# Reading a nanobody interface on BrxF, mutation by mutation

## The target and its site

The target is BrxF, a P-loop-containing protein from the BREX-3 system of Clostridium; the sequence shown may be one domain of it. BREX systems help bacteria resist phages.

Target sequence: MTDAVAAAKSKRNKLIIVNTKKVAFEKAIAAIGLDCINLNLLLSEKLLEIPVSKRSRSVDSFIKDLIKSNNMNTLALSNYELLFLPELKQDPMRLFEDLSKERVILIVWEGRYENNSLYYAEPWHREYREYKDLDAIIVQGNI

The binder is a nanobody of 112 residues. Residues are numbered sequentially along each chain shown.

Starting binder sequence: EVQLVESGGGLVQAGGSLRLSCVASGIIDSISKMAWYRQPPGNERDWVATILRALIFYADSVKGRFTVSRDNAKNTLYLQMNSLEPEDTATYYCWDSSNYIWGQGTLVTVSS

Predicted structure:
Amino acid sequence: MTDAVAAAKSKRNKLIIVNTKKVAFEKAIAAIGLDCINLNLLLSEKLLEIPVSKRSRSVDSFIKDLIKSNNMNTLALSNYELLFLPELKQDPMRLFEDLSKERVILIVWEGRYENNSLYYAEPWHREYREYKDLDAIIVQGNI
Amino acid sequence: EVQLVESGGGLVQAGGSLRLSCVASGIIDSISKMAWYRQPPGNERDWVATILRALIFYADSVKGRFTVSRDNAKNTLYLQMNSLEPEDTATYYCWDSSNYIWGQGTLVTVSS
């Protein structure tokens, strides 16, 4: 993980995707002294404060404000499944790529990674996403 | 390993009510995104409702008739179904997106 962070600093999109279980990711992040931001928790708190009709338009600014309020050069994000809700009208990976232009961003990916593609949910599922050939560093296995 | 077990299904007359339960064998985090889906006979699984904390979303076909809730102390997700219609006949599944797991389902049959 430390090697991946160092390698990411030289890229335009400083995104690292760690394909592992959430518990293992959180332990590894804590071991290297990084904070792990829980987006489901923090974003849901913000969204509950505004009318339903404004929620999808507000997500991007809420996340950017949450990230901006953290002063660390490298951030880890977890519990972001809220972003896959069709009602919020977000593209989670594009959002993470954009955030990673200024800081190293690590995310945990518990879904499938096959043939250089990330998969969320099943093809028939309303939240299905497929991300092919992402400009990101992929870390697999035990960490 | 976390397992989800649905219960509360059965045969009910149109206009009736049922309450489904989904009990997890492990701990469900209060911020886990959970959902109810249903699979009518011979059809694909359809979305019913999603809950994350107090954020709740319903399919248009069940709004006002179904209510989803969660009791984190009991590791249980509920679906209260009122004003049941024959079109609600399906196997009902709970889903935990955080652990990528499905329950085995509980059958609801609504007779006319």
């Amino acid at each position: 993980m430390t090697d991946a962070v160092a390698a990411a600093k030289s890229k335009r999109n400083k995104l690292i995707i760690v394909n592992t279980k959430k518990v293992a990711f959180e332990k590894a992040i804590a071991a290297i002294g990084l904070d792990c931001i829980n987006l489901n928790l923090l974003l849901s708190e913000k969204l509950l404060e505004i009318p339903v009709s404004k929620r999808s338009r507000s997500v991007d600014s809420f996340i950017k404000d949450l990230i901006k309020s953290n002063n660390m050069n490298t951030l880890a994000l977890s519990n972001y499944e809220l972003l896959f809700l069709p009602e919020l009208k977000q593209d989670p990976m594009r959002l993470f790529e954009d955030l990673s232009k200024e800081r190293v961003i690590l995310i945990v990916w518990e879904g499938r990674y096959e043939n250089n593609s990330l998969y969320y949910a099943e093809p028939w599922h309303r939240e299905y996403r497929e991300y092919k050939d992402l400009d990101a560093i992929i870390v697999q296995g035990n960490i | 390993e976390v397992q989800l077990v649905e219960s509360g299904g059965g045969l009910v007359q149109a206009g009736g009510s049922l309450r489904l339960s989904c009990v997890a064998s492990g701990i469900i985090d209060s911020i886990s995104k959970m959902a109810w889906y249903r699979q009518p006979p011979g059809n694909e699984r359809d979305w019913v409702a999603t809950i994350l904390r107090a954020l709740i979303f319903y399919a248009d076909s069940v709004k006002g008739r179904f209510t989803v809730s969660r009791d984190n102390a009991k590791n249980t997700l509920y679906l209260q179904m009122n004003s049941l219609e024959p079109e609600d006949t399906a196997t009902y599944y709970c889903w935990d997106s955080s652990n990528y797991i499905w329950g085995q389902g509980t059958l609801v049959t609504v007779s006319s």

The site combines greasy and charged surface. Target helices supply Leu41, Leu47, Leu48 and Leu82, with Glu45, Glu81 and Glu87 among them. Loops add Asn38, Asn79, Leu85, Trp124, His125 and Glu127, and a strand adds Tyr120. In the starting model, binder CDR1 sits near Asn40 and Glu81, CDR2 lies along the leucines, and CDR3 faces Tyr120 and His125.

Everything here, structures and changes in binding alike, is computed; nothing has been measured. Each mutant is compared with the reference, meaning the best design so far, which at first is the starting binder.

## The CDR3 tyrosine and the base of CDR2

The first mutant carries p.Tyr100Gly in CDR3. In the reference, binder Tyr100 rests against target Glu110, Gly111 and Tyr120. Assuming the binder acquires p.Tyr100Gly, the complex is predicted to be far less stable, so the reference stays. The model gives no reliable placement for the mutant. A likely reason is that glycine has no side chain to replace the aromatic ring.

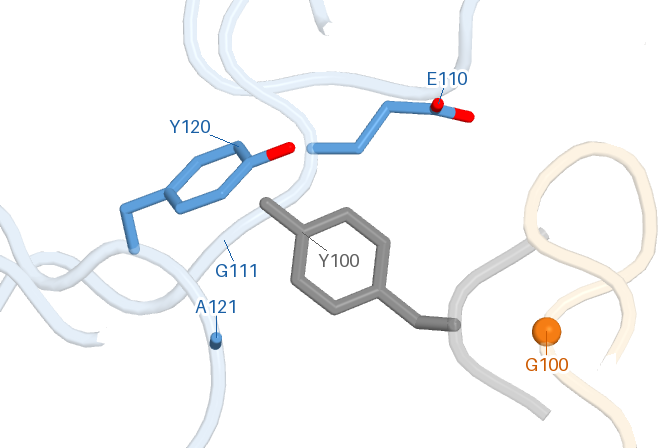
Binder mutation p.Tyr100Gly near target Glu110, Gly111, Tyr120 and Ala121, with the old side chain gray, the new one orange and target residues blue. The close-ups each come from a single predicted structure, whose polar contacts are dashed; the text counts only contacts that most of the models share.

The next mutation, p.Thr50Trp, is at the base of CDR2, where binder Thr50 touches target Leu85. When p.Thr50Trp is modelled, the complex is strongly destabilized, and the reference is unchanged. Again no trustworthy pose emerges. Tryptophan is much larger than threonine, so crowding is a reasonable guess.

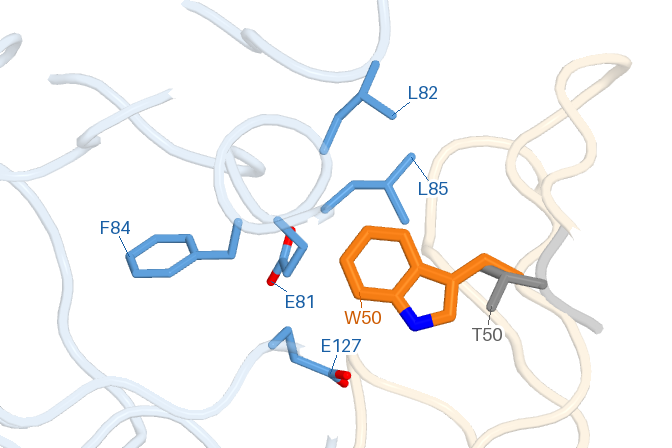
Binder mutation p.Thr50Trp near target Glu81, Leu82, Phe84, Leu85 and Glu127.

## CDR1 and its neighbours

Two CDR1 mutations come together here: p.Ile31Phe and p.Lys33Asn. Ile31 makes a hydrogen bond from its backbone to target Asn40 and lies against Asn40, Leu41 and Asn79. Lys33 forms a salt bridge with target Glu127, hydrogen bonds to Tyr120 and the backbone of Glu81, and contacts Glu81 and Leu85. The pair is expected to weaken binding, and the reference stands. Phe31 holds no lasting contact with the target, while Asn33 keeps only Glu81. Losing lysine's positive charge beside Glu127 probably contributes, though the pair cannot be separated.

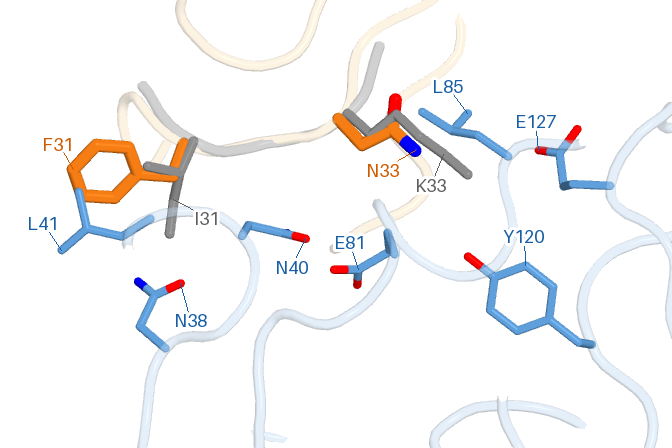
Binder mutations p.Ile31Phe and p.Lys33Asn near target Asn38, Asn40, Leu41, Glu81, Leu85, Tyr120 and Glu127.

The following mutant joins p.Lys33Arg to p.Leu52Val in CDR2. Lys33 has the contacts just described; Leu52 sits against target Asn40 and Leu82. Assuming the binder acquires both mutations, the complex is predicted to be less stable, so neither is kept. Arg33 retains the salt bridge with Glu127 and contact with Glu81, but loses both hydrogen bonds and Leu85. Val52 touches the same residues as leucine did. Arginine's positive charge alone may not replace everything lysine does, although the pairing leaves this open.

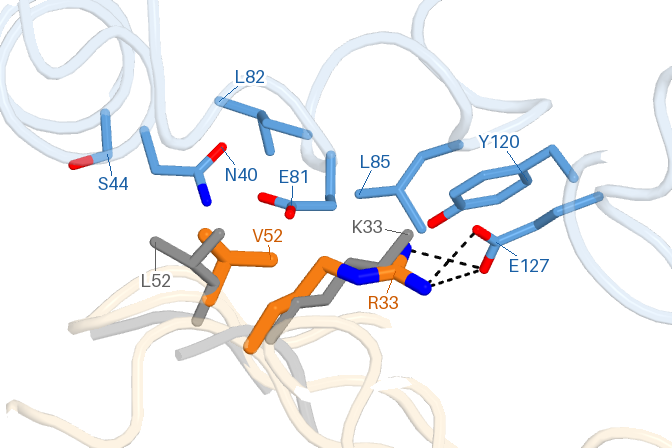
Binder mutations p.Lys33Arg and p.Leu52Val near target Asn40, Ser44, Glu81, Leu82, Leu85, Tyr120 and Glu127.

In CDR3, p.Ser97Gln changes a small residue that only grazes target Glu81 and Tyr120. When p.Ser97Gln is modelled, the complex is destabilized, and the reference remains. Yet Gln97 rests against Glu81 and gains a hydrogen bond to Tyr120. The contacts do not explain this result.

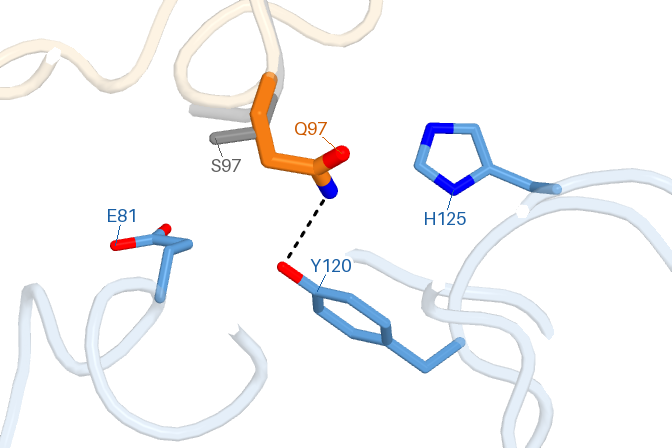
Binder mutation p.Ser97Gln near target Glu81, Tyr120 and His125.

Next, p.Ile31Leu is combined with p.Ala54Ser in CDR2. Ile31 has its backbone hydrogen bond to Asn40 and its contacts with Asn40, Leu41 and Asn79; Ala54 touches target Leu48. Together the mutations are expected to weaken binding, and the reference is retained. Leu31 keeps only Leu41, Ser54 still meets Leu48, and nearby binder Arg53 no longer lies against Leu41. The thinner contact around Asn40 may matter, but neither mutation is tested alone.

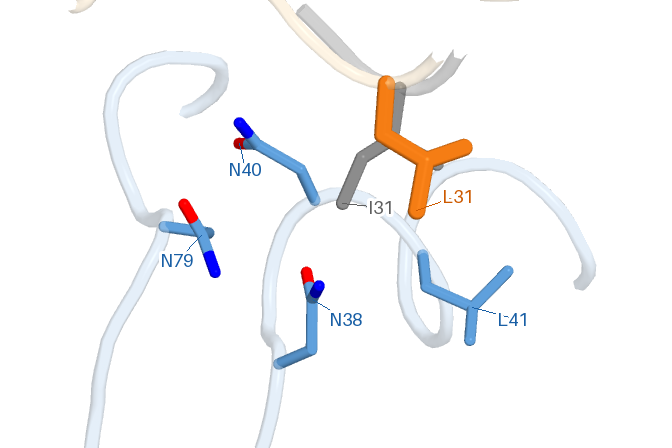
Binder mutation p.Ile31Leu near target Asn38, Asn40, Leu41 and Asn79.

## Position 52 and the CDR3 side

The mutant with p.Leu52Pro and p.Tyr100Leu changes CDR2 and CDR3 at once. Leu52 contacts target Asn40 and Leu82, and Tyr100 contacts Glu110, Gly111 and Tyr120. Assuming the binder acquires both, the complex is predicted to be far less stable; the reference does not change. No dependable pose is available for either new residue. Proline's rigid ring may disturb the loop, but the pair does not show which mutation does the harm.

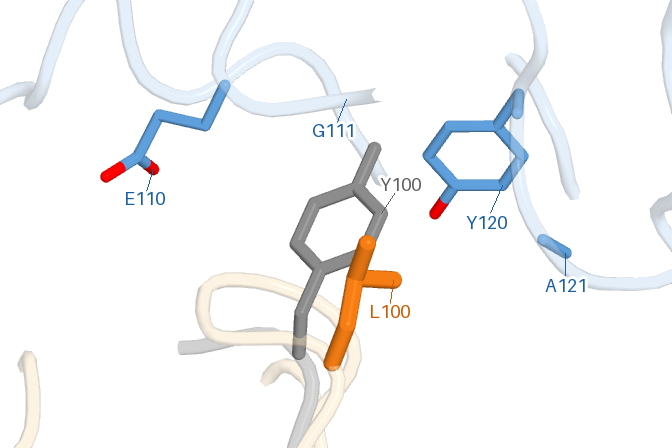
Binder mutation p.Tyr100Leu, laid onto the earlier design's pose, near target Glu110, Gly111, Tyr120 and Ala121.

Now p.Leu52Pro appears with p.Ile31Phe. The old residues meet on target Asn40: Ile31 also reaches Leu41 and Asn79, and Leu52 also reaches Leu82. When the two mutations are modelled, the complex is strongly destabilized, and the reference stays in place. The new contacts cannot be read with confidence. Proline's rigidity is again a possible cause, not an isolated one.

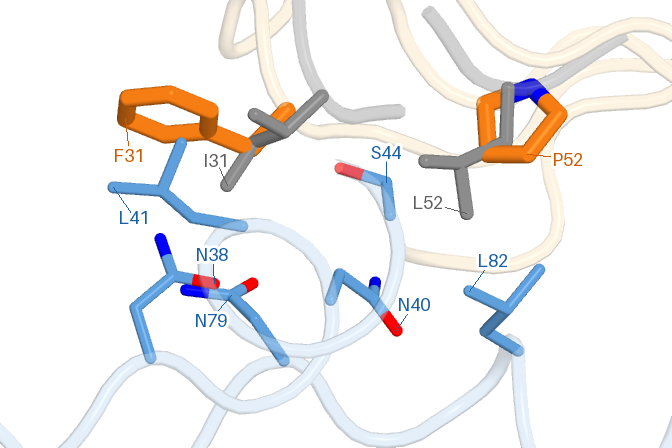
Binder mutations p.Ile31Phe and p.Leu52Pro near target Asn38, Asn40, Leu41, Ser44, Asn79 and Leu82.

At CDR3 position 97, p.Ser97Lys replaces the serine that grazes Glu81 and Tyr120. The mutation is expected to weaken binding severely, so serine remains in the reference. No clear pose comes back. The nearby glutamates might seem to welcome a positive charge, so the contacts offer no explanation.

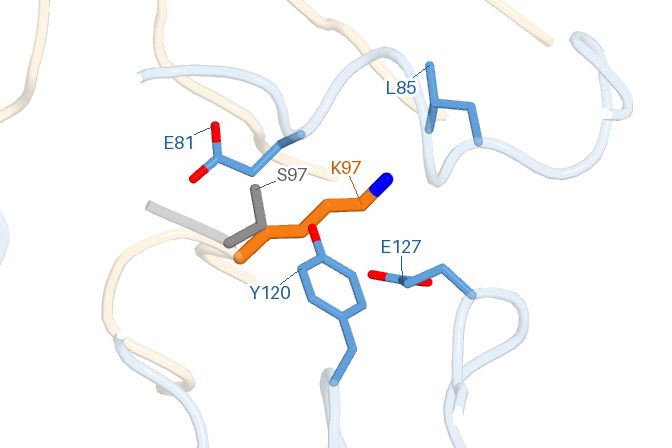
Binder mutation p.Ser97Lys near target Glu81, Leu85, Tyr120 and Glu127.

## CDR1 and the CDR2 tip

This mutant combines p.Ile31Asp in CDR1 with p.Ala54Arg in CDR2. Ile31 uses its backbone to hydrogen bond with target Asn40 and lies against Asn40, Leu41 and Asn79; Ala54 lies against Leu48. Assuming the binder acquires both, the complex is predicted to be more stable, and this mutant becomes the reference. Asp31 hydrogen bonds to Asn38 and Asn40 and touches Asn79, while Arg54 still meets Leu48. A polar aspartate plausibly suits this asparagine-rich patch, but the gain belongs to the pair.

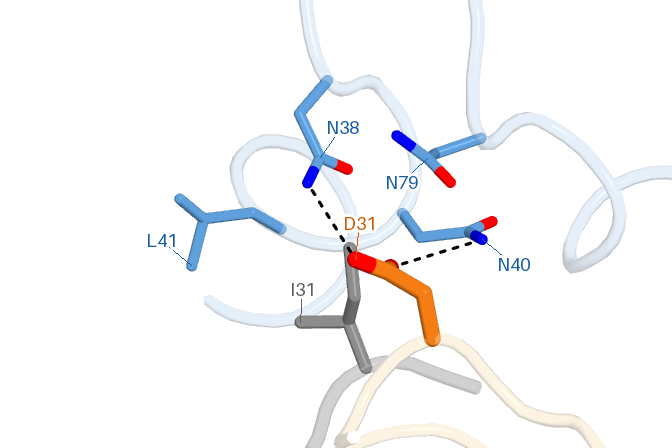
Binder mutation p.Ile31Asp near target Asn38, Asn40, Leu41 and Asn79.

Two further CDR2 mutations, p.Thr50Pro and p.Leu55Met, come next. Thr50 touches target Leu85, and Leu55 nestles among Ser44, Leu47, Leu48 and Leu82. When they are modelled together, the complex is strongly destabilized, and the reference is kept. The mutant has no reliable pose. Rigid proline is a plausible source of trouble, but methionine's share is unknown.

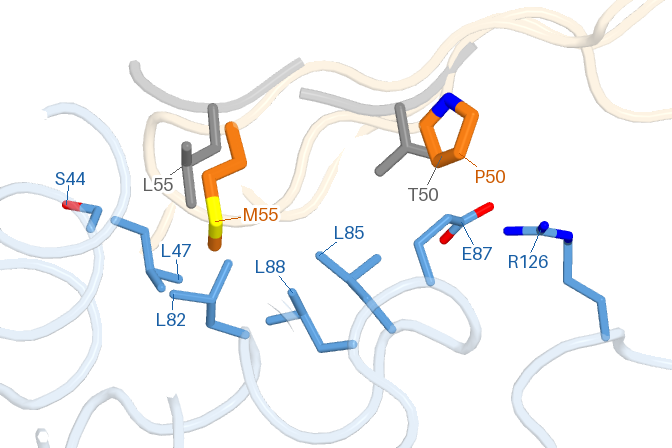
Binder mutations p.Thr50Pro and p.Leu55Met, laid onto the earlier design's pose, near target Ser44, Leu47, Leu82, Leu85, Glu87, Leu88 and Arg126.

## The outer part of CDR2

Here p.Arg53Leu joins p.Phe57Asn. In the current reference model, Arg53 rests against target Asn40 and Leu41, and Phe57 against Leu85, Glu87 and Leu88. The two mutations are expected to weaken binding, so both are dropped. Leu53 covers Asn40, Leu41 and Ser44, but Asn57 only skims Leu85 and Glu87. Small, polar asparagine is probably a poor substitute beside the leucines, though position 53 changes too.

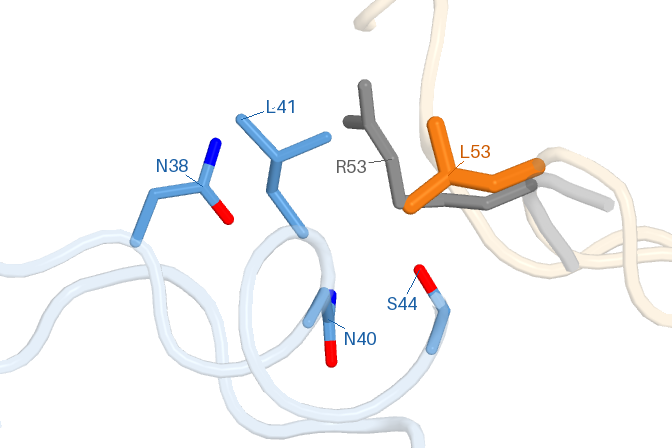
Binder mutation p.Arg53Leu near target Asn38, Asn40, Leu41 and Ser44.

Position 57 then changes alone, by p.Phe57Leu. Phe57 still starts from contacts with Leu85, Glu87 and Leu88. Assuming the binder acquires p.Phe57Leu, the complex is predicted to be more stable, and leucine enters the reference. In this model Leu57 itself touches only Glu87. Elsewhere, Asp31 gains a backbone hydrogen bond to Asn40 and Lys33 regains contact with Glu81. Leucine's smaller size may ease the fit, but its own contacts do not account for the gain.

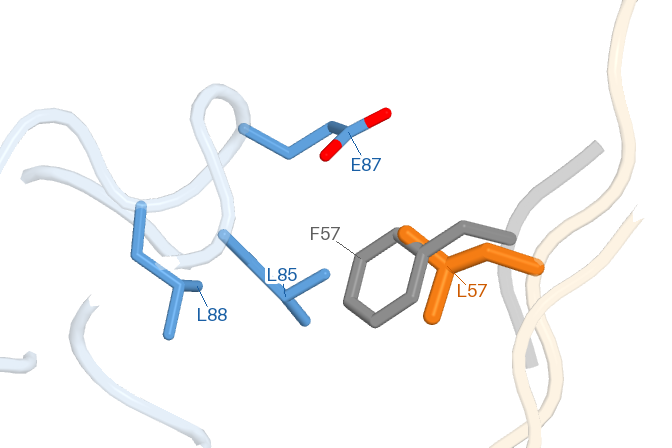
Binder mutation p.Phe57Leu near target Leu85, Glu87 and Leu88.

Against this new reference, p.Arg53Leu returns with p.Ser98Thr in CDR3. Arg53 now touches Leu41 and forms a salt bridge with target Glu45; Ser98 just brushes Glu81 and Glu110. When the pair is modelled, the complex is destabilized, and the reference holds. Leu53 lies against Asn40 and Leu41, while Thr98 has no steady contact. Neutral leucine cannot pair with Glu45, a likely part of the loss.

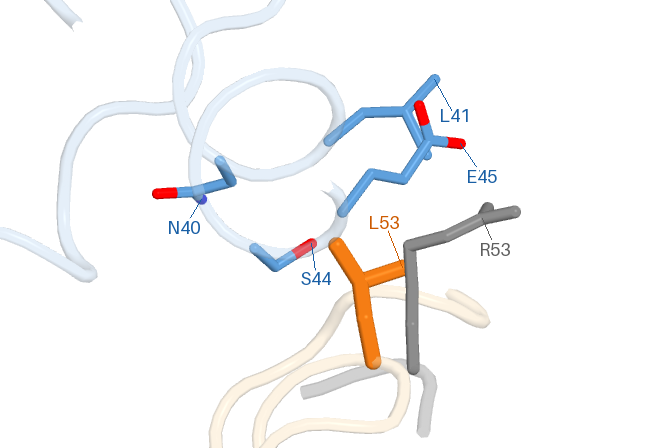
Binder mutation p.Arg53Leu near target Asn40, Leu41, Ser44 and Glu45.

## CDR2 and CDR3 together

The mutant with p.Leu55Ile and p.Tyr100Val alters both loops. Leu55 contacts target Ser44, Leu47 and Leu82, and Tyr100 contacts Tyr120. The combination is expected to weaken binding, leaving the reference as it is. Ile55 trades Leu47 for Leu48, and Val100 touches Glu122 instead of Tyr120. Binder Asp29 also loses a salt bridge with target Lys22. Valine may be too small to keep hold of Tyr120, but isoleucine could share the blame.

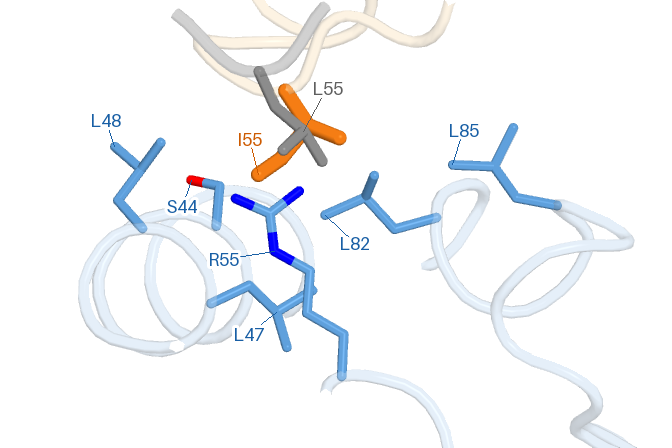
Binder mutation p.Leu55Ile near target Ser44, Leu47, Leu48, Arg55, Leu82 and Leu85.

Two mutations already seen with other partners now meet: p.Leu52Val and p.Tyr100Leu. Leu52 lies against Asn40 and Leu82, and Tyr100 against Tyr120. Assuming the binder acquires both, the complex is predicted to be more stable, and both enter the reference. Val52 and Leu100 keep the contacts of the residues they replace. Asp29 gains a hydrogen bond to target Asn79, but also sits near Glu26, a like charge. Both new side chains remain hydrophobic, which fits the retained contacts but does not explain the gain.

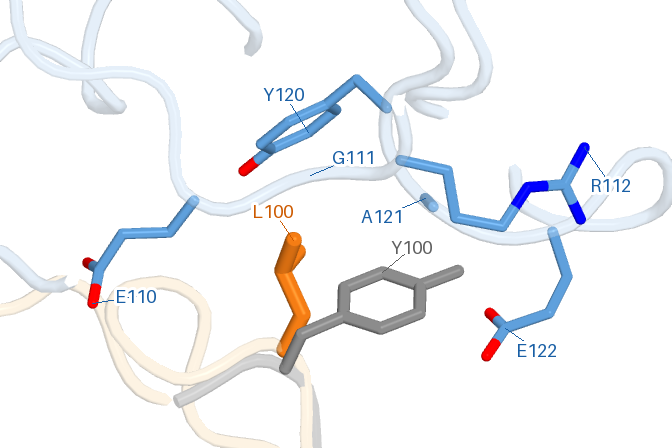
Binder mutation p.Tyr100Leu near target Glu110, Gly111, Arg112, Tyr120, Ala121 and Glu122.

The last mutant pairs p.Arg54Gly with p.Leu57Phe, both in CDR2. Arg54 lies against Leu48, and Leu57 against Leu85 and Glu87. When both are modelled, the complex is strongly destabilized, and the reference is not replaced. Gly54 scarcely reaches Leu48, whereas Phe57 keeps leucine's contacts. Glycine's missing side chain may be part of the reason, but the two effects cannot be separated.

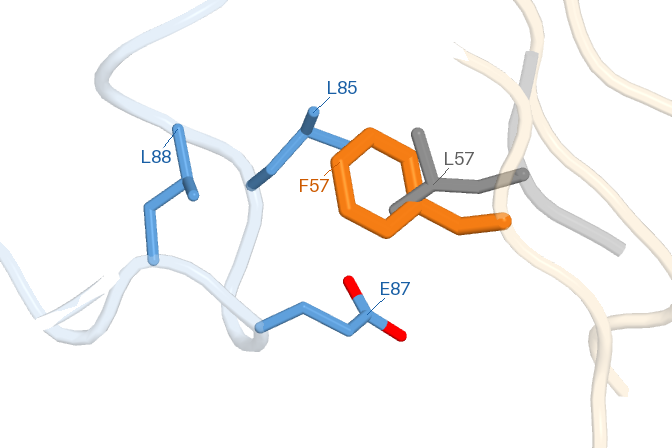
Binder mutation p.Leu57Phe near target Leu85, Glu87 and Leu88.

## The complete interface

The best design overall is therefore the reference carrying p.Ile31Asp, p.Leu52Val, p.Ala54Arg, p.Phe57Leu and p.Tyr100Leu. Its predicted binding is far better than that of the starting binder, and its modelled interface is confident. Whether it binds in reality is unknown.

Final binder sequence: EVQLVESGGGLVQAGGSLRLSCVASGIIDSDSKMAWYRQPPGNERDWVATIVRRLILYADSVKGRFTVSRDNAKNTLYLQMNSLEPEDTATYYCWDSSNLIWGQGTLVTVSS

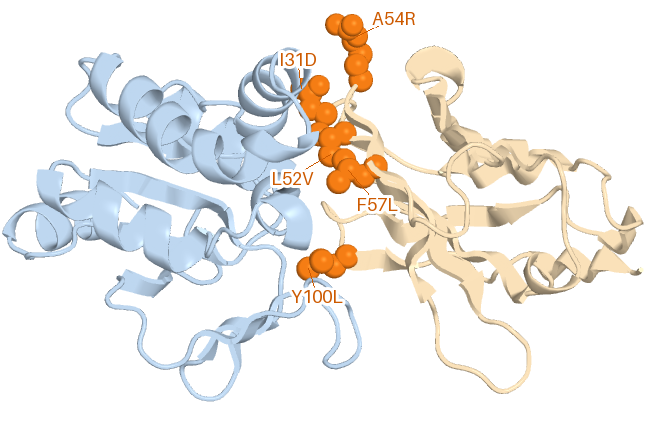
The whole final complex, with the target pale blue, the binder pale orange and the side chains that differ from the start shown as orange spheres.

## What this target wants from a binder

In CDR1, the predictions favor a small, polar, acidic residue at position 31, facing target Asn38 and Asn40. Aspartate arrives with a second mutation, and phenylalanine and leucine also fail only in pairs, so the preference is tentative. Lysine at 33 is favored beside Glu81 and Glu127; asparagine and arginine both lose, again with partners.

In CDR2, the predictions favor hydrophobic side chains at 52, 55 and 57, against the target's leucines. Valine is acceptable at 52, while proline there appears only in heavily losing pairs. Leucine stays at 55, where methionine and isoleucine are untested alone. At 57, leucine beats phenylalanine in a direct test. Threonine at 50 should not become tryptophan, and proline there looks risky. Arginine at 53 can pair with Glu45, and arginine at 54 covers Leu48, though neither is isolated.

In CDR3, position 100 needs a side chain that meets Tyr120: glycine fails alone, while leucine succeeds alongside valine at 52. Serine at 97 is best left small, since glutamine and lysine each lose alone, even where glutamine adds contacts. More contacts, then, do not guarantee better predicted binding.

Binder Tyr37, Arg45, Trp47, Trp95 and Trp102 also line the interface, near target Trp124, His125 and Arg126. They are never mutated here, so keeping them is a cautious choice, not a tested lesson.